# Fitting a nanobody to a DUF4247 domain

A phenylalanine on a β-strand, with two arginines close by, marks this site on a DUF4247 domain-containing protein from Streptosporangiaceae.

Target: MRRLAVCAALLTLVACGPSHEDLVLRSLPELERVARTIGPDASGKRTIAGIEFLDVYRFRDRVYFVTGEAVEGVDPFGYVWSPERPPAHEINGGAASTFEHLRGEWYSWSDFY

Starting nanobody: EVQLVESGGGLVQAGESLRLSCAASGSLDTMTIMGWYRQPPGKQREGVAAILNNGVTLYAESVKGRFAISKANAKNTVYLQMNSLRPEDTAVYYCKVANPDVAYWGQGTQVTVSS

All structures and binding outcomes here are computed estimates, and none has been measured. Numbering runs sequentially along each chain, without an antibody scheme.

The nanobody's CDR3 loop covers that phenylalanine, F59, and reaches target R60 and R62. CDR2 lies along target L54 and D55, CDR1 touches target Y57 and P76, and the framework meets target V74, D75 and Y113. Each variant is built on the best design so far, the baseline, and compared with it. Every swap is in the nanobody.

## The arginine patch and the D55 strand

The first variant combines N54Y and D101L. Binder N54 hydrogen-bonds to target D55 and the L54 backbone, while binder D101 forms salt bridges with both arginines. Predicted binding is far weaker, and no reliable pose emerges. Lost charge pairing, a bulky ring against the strand, or both could be responsible.

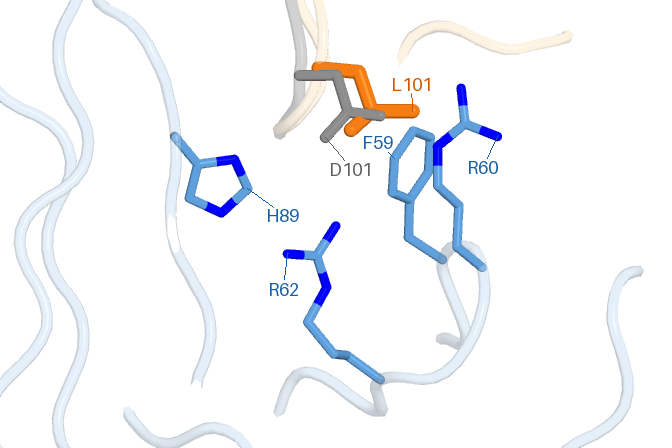
D101L is laid onto the earlier pose near target F59, R60 and R62, with the old side chain gray, the new one orange and the target blue. Dashes in these pictures mark polar contacts in a single prediction; the text counts only contacts that most of the models share.

N54S and E101's shorter counterpart feature next: the variant combines N54S and D101E with D29S and A98S, the latter two at positions without steady contacts. Predicted binding is stronger, and all four swaps enter the baseline. Binder S54 keeps the bond to target L54, bonds to D55 through its own backbone and nestles against target G44. Binder E101 pairs with R60 alone, and binder L52 gains contact with target L54. Serine may fit the strand more closely, though no swap is isolated.

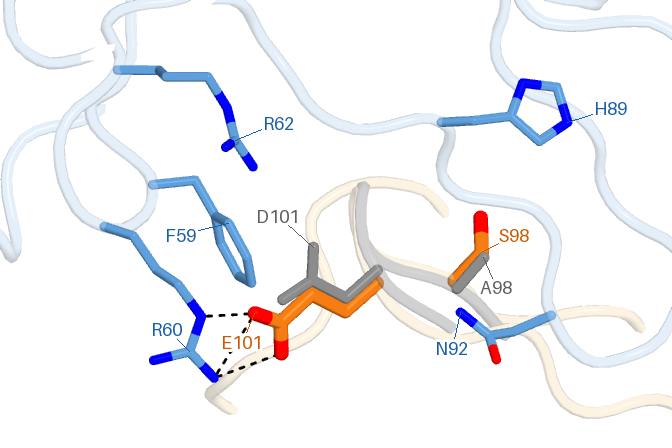
D101E and A98S appear with target F59, R60, R62 and N92.

S54P replaces that serine, while L58F enlarges a leucine touching target E69 and V74. The pair weakens predicted binding. The new ring also reaches target L54 and P76, but position 54 loses its hydrogen bonds. Proline has neither a hydroxyl nor a backbone NH, which probably costs more than the added packing returns.

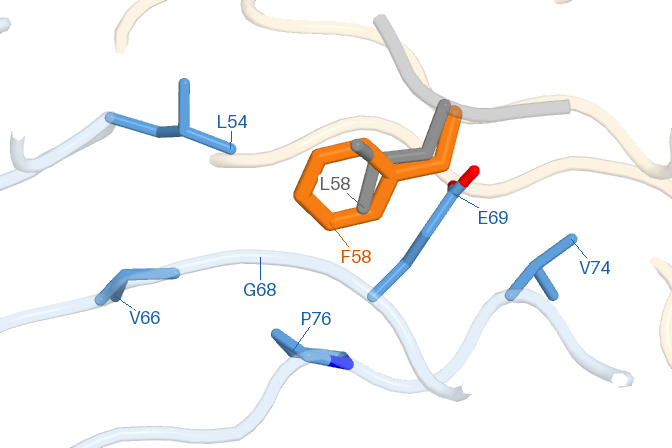
L58F is shown among target L54, E69, V74 and P76.

## Around the aromatic patch and CDR2

N53I changes a residue that only grazes target S43 and D55, and P100T one that rests on target F59 and Y64. Predicted binding is weaker. Binder I53 meets target Y57, and T100 hydrogen-bonds to target R62 and Y64 but leaves F59. Binder S54 also loses its bond to target L54. The new polar contacts apparently do not repay these losses.

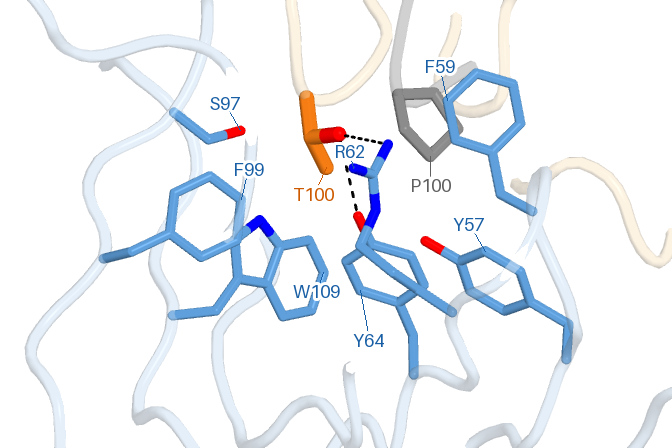
P100T appears with target F59, R62, Y64 and S97.

T32Y, at a CDR1 threonine lying against target Y57, comes with N53Q at the loosely engaged asparagine. This variant is predicted to bind more weakly. The tyrosine adds contact with target F59, but the glutamine finds no partner, and binder S54 slips from target G44 and L54. Extra bulk may be displacing CDR2.

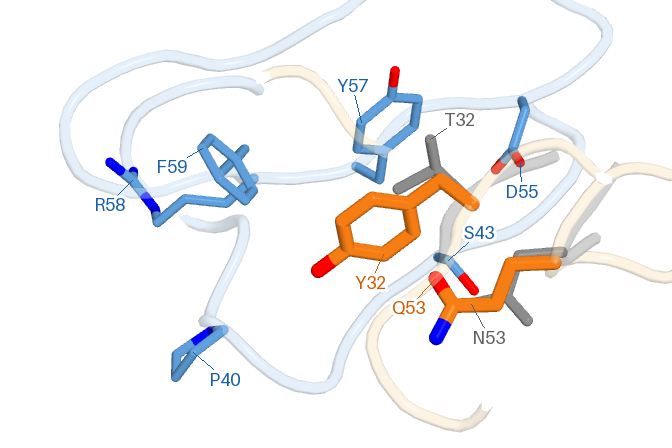
T32Y and N53Q are drawn with target S43, D55, Y57 and F59.

S54F puts a ring in place of the strand-bonding serine, and L58N makes the leucine beside target E69 and V74 polar. Predicted binding falls sharply. There is no dependable pose to inspect, but crowding at the strand and lost hydrophobic packing are both plausible.

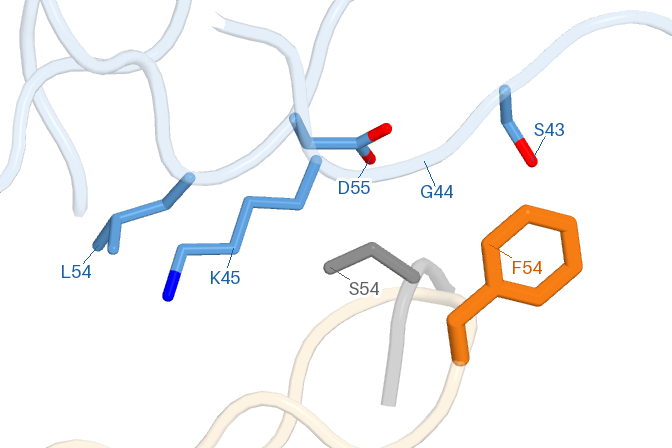
S54F is shown beside target G44, L54 and D55.

N53R lengthens the asparagine near target S43 and D55, while S98A restores alanine at a position with no stable contact. Predicted binding strengthens, making this the baseline. Binder R53 lies against target S43 and bonds through its backbone to D55, and A98 touches target Y113. Either gain could contribute. Positive charge may suit the neighbourhood of D55, although no salt bridge appears.

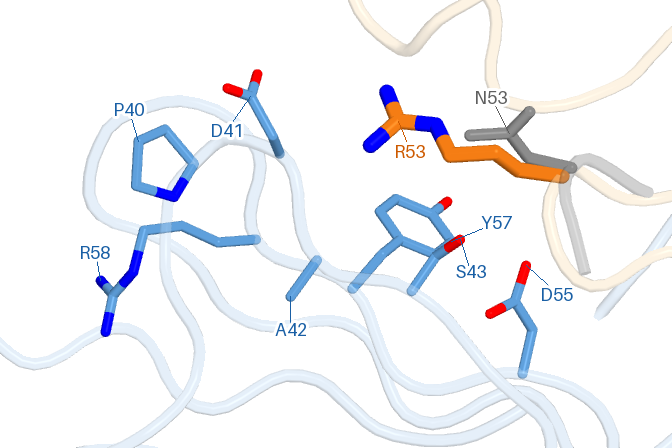
N53R appears with target S43, D55 and Y57.

## The strand and CDR3 together

S54D brings a negative charge to the position bonded to target L54 and D55, and E101K reverses the charge paired with target R60. Predicted binding is much weaker. The nanobody adopts a different pose, in which D54 has no lasting contact and K101 merely brushes target A70. Each swap would put like charges together in the old pose, a likely reason for the move.

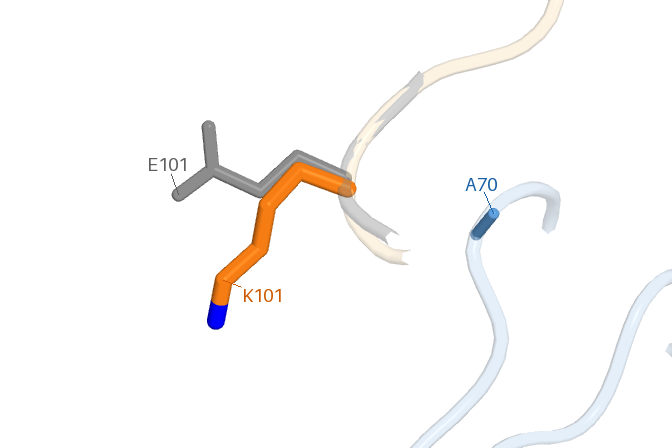
E101K is shown near target A70, with the old binder laid onto the new pose.

T32V and L52F alter residues that touch target Y57 and L54, respectively. The result is far weaker predicted binding. Valine keeps the Y57 contact, while phenylalanine settles against target D55, V66 and P76. Binder R53 leaves target S43, and S54 loses target G44 and the L54 bond, suggesting that the larger ring pries the loop away.

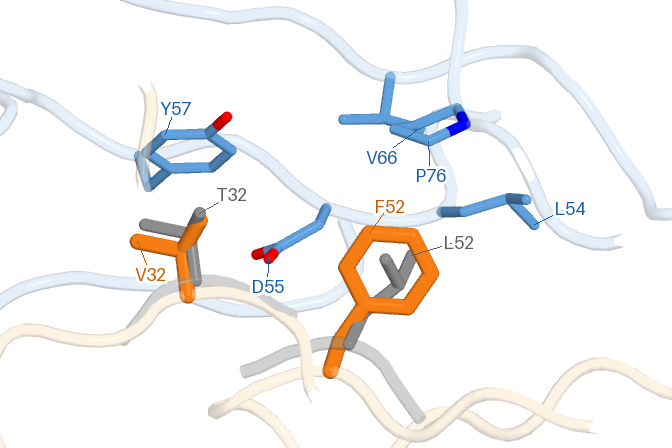
L52F and T32V appear with target L54, D55, Y57, V66 and P76.

A broader variant combines L52N and S54H, both facing target L54, with K96L and P100W, where the old residues touch target Y113 and the F59–Y64 pair. Predicted binding is far weaker, with no trustworthy pose. Histidine and tryptophan may be too large for their places, but the four effects cannot be separated.

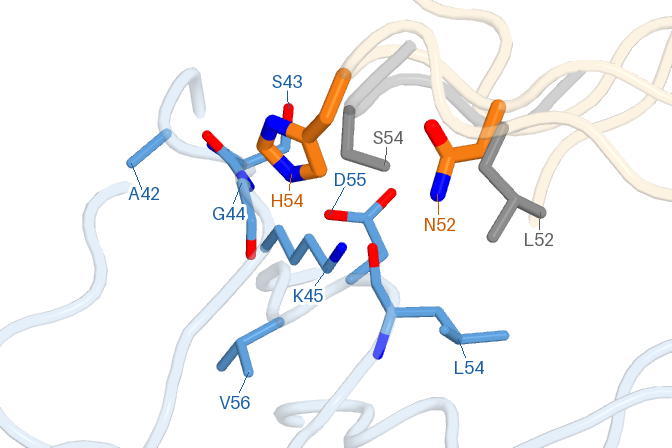
S54H and L52N are laid onto the earlier pose near target G44, L54 and D55.

S54N returns the original asparagine to the strand, and P100V replaces the proline on target F59 and Y64. Predicted binding weakens greatly. Both new residues keep their predecessors' partners, so the contacts explain little of the drop, although binder L52 and R53 lose target L54 and S43. Proline's rigidity or serine's compactness may help hold the loops in shape.

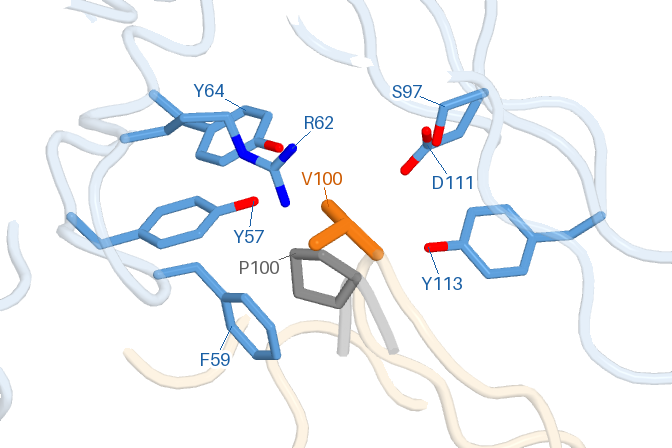
P100V is drawn with target Y57, F59, R62 and Y64.

R53K and E101D preserve the charges of the residues facing target S43 and R60. Predicted binding is essentially unchanged, and the baseline stays. Lysine reproduces arginine's contacts, while aspartate keeps the R60 salt bridge and adds a backbone hydrogen bond to target N92. In this setting, the two seem adequate substitutes.

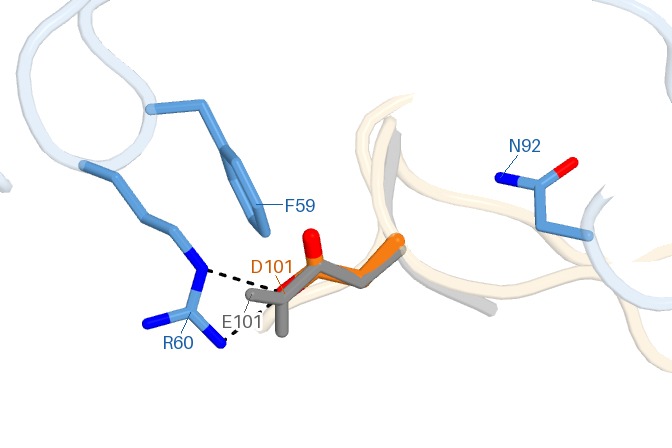
E101D appears with target F59, R60 and N92.

## The G93 loop, Y113 and the flanks of CDR2

I33V trims a CDR1 residue touching target P76, and A98S adds a hydroxyl to the alanine against target Y113. Predicted binding is stronger, and both swaps are carried forward. Each now only skims its partner, but binder V102 gains contact with target G93, and A103 with Y113. CDR3 may be settling more favorably. Since improved variants carry either alanine or serine at 98, neither is clearly preferred.

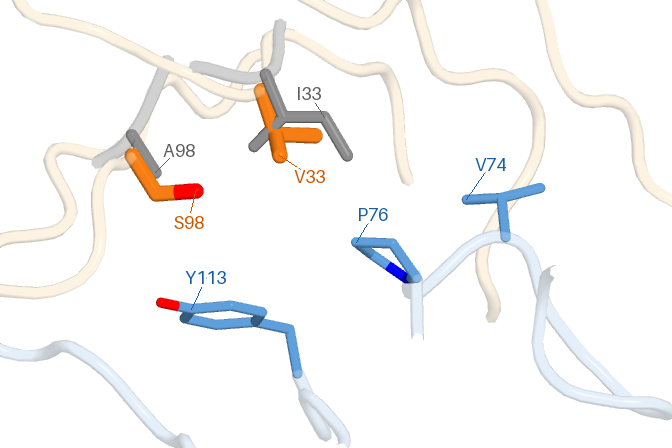
I33V and A98S are shown with target V74, P76 and Y113.

S98P changes the serine skimming target Y113, while E101D shortens the glutamate on target F59 and R60. This time predicted binding is far weaker. Binder D101 retains the salt bridge but sits near the like charge of target E90, and binder A103 loses a backbone bond to target G93, despite new hydrogen bonds elsewhere. Because E101D was tolerated alongside R53K, distortion of CDR3 by proline is the likelier cause.

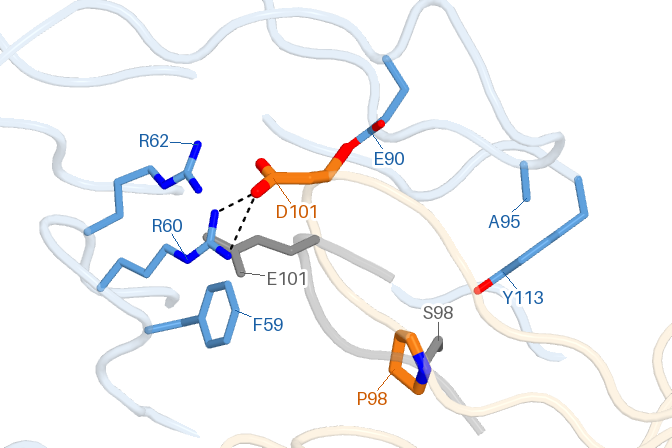
E101D and S98P appear with target F59, R60, E90 and Y113.

L28T, at a CDR1 position without steady contact, accompanies R53K beside target S43. Predicted binding comes out weaker. Threonine remains unengaged, and lysine keeps S43 while bonding through its backbone to target D55, yet binder A103 lets go of target G93 and G94. The local contacts do not explain this; L28 may support loop shape indirectly.

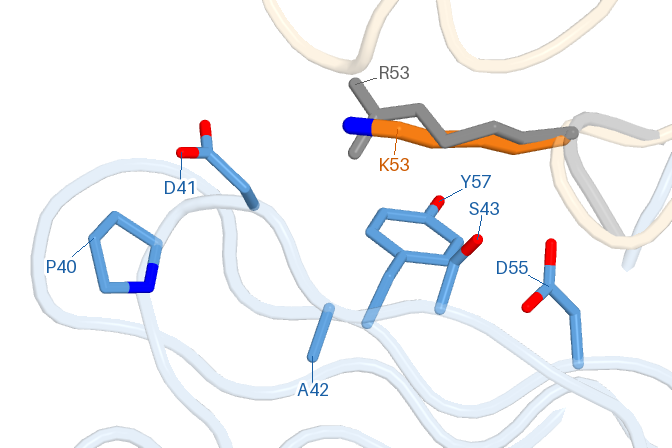
R53K is drawn with target S43, D55 and Y57.

R53T shortens the residue on target S43, and L58F enlarges the one on target E69. Together they make predicted binding much weaker. Phenylalanine again spreads over target L54, V74 and P76, but threonine has no stable partner, and binder S54 loses target G44 and the L54 bond. Both variants containing L58F lose that bond, so the ring may shift CDR2, though it is never tested alone.

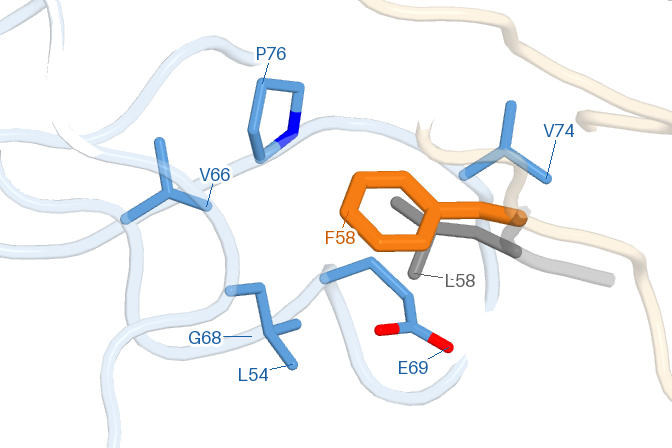
L58F appears among target L54, E69, V74 and P76.

## The whole interface

The best design is the baseline established by I33V and A98S. It differs from the start by D29S, I33V, N53R, N54S, A98S and D101E, and its predicted binding is far stronger, with a confidently modelled interface.

Final nanobody: EVQLVESGGGLVQAGESLRLSCAASGSLSTMTVMGWYRQPPGKQREGVAAILRSGVTLYAESVKGRFAISKANAKNTVYLQMNSLRPEDTAVYYCKVSNPEVAYWGQGTQVTVSS

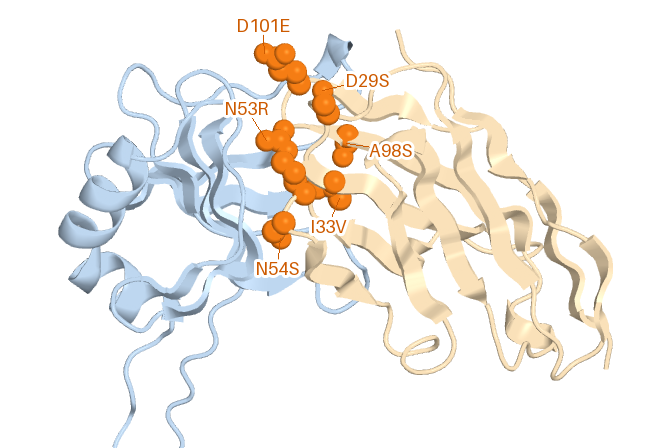
The final complex shows the target in pale blue and the binder in pale orange, with side chains that differ from the start as orange spheres.

Because swaps always come in groups, preferences at single positions are inferences. In CDR2, the predictions favor a small hydrogen-bonding serine at 54 against target G44, L54 and D55. They also favor leucines at 52 and 58, and a long, positive side chain at 53 beside target S43.

In CDR3, they favor proline at 100 on target F59 and Y64, an acidic residue at 101 for target R60, and a loop shape that lets binder A103 bond to target G93. Binder T32 on target Y57, Y37 on target V74 and D75, and K96 and W105 on target Y113 remain from the start.

The predictions argue against bulk at binder positions 52 and 54, negative charge at 54, loss of the acid at 101, and proline at 54 or 98. Extra aromatic packing appears to be a poor trade whenever it loosens CDR2's hold on the target strand.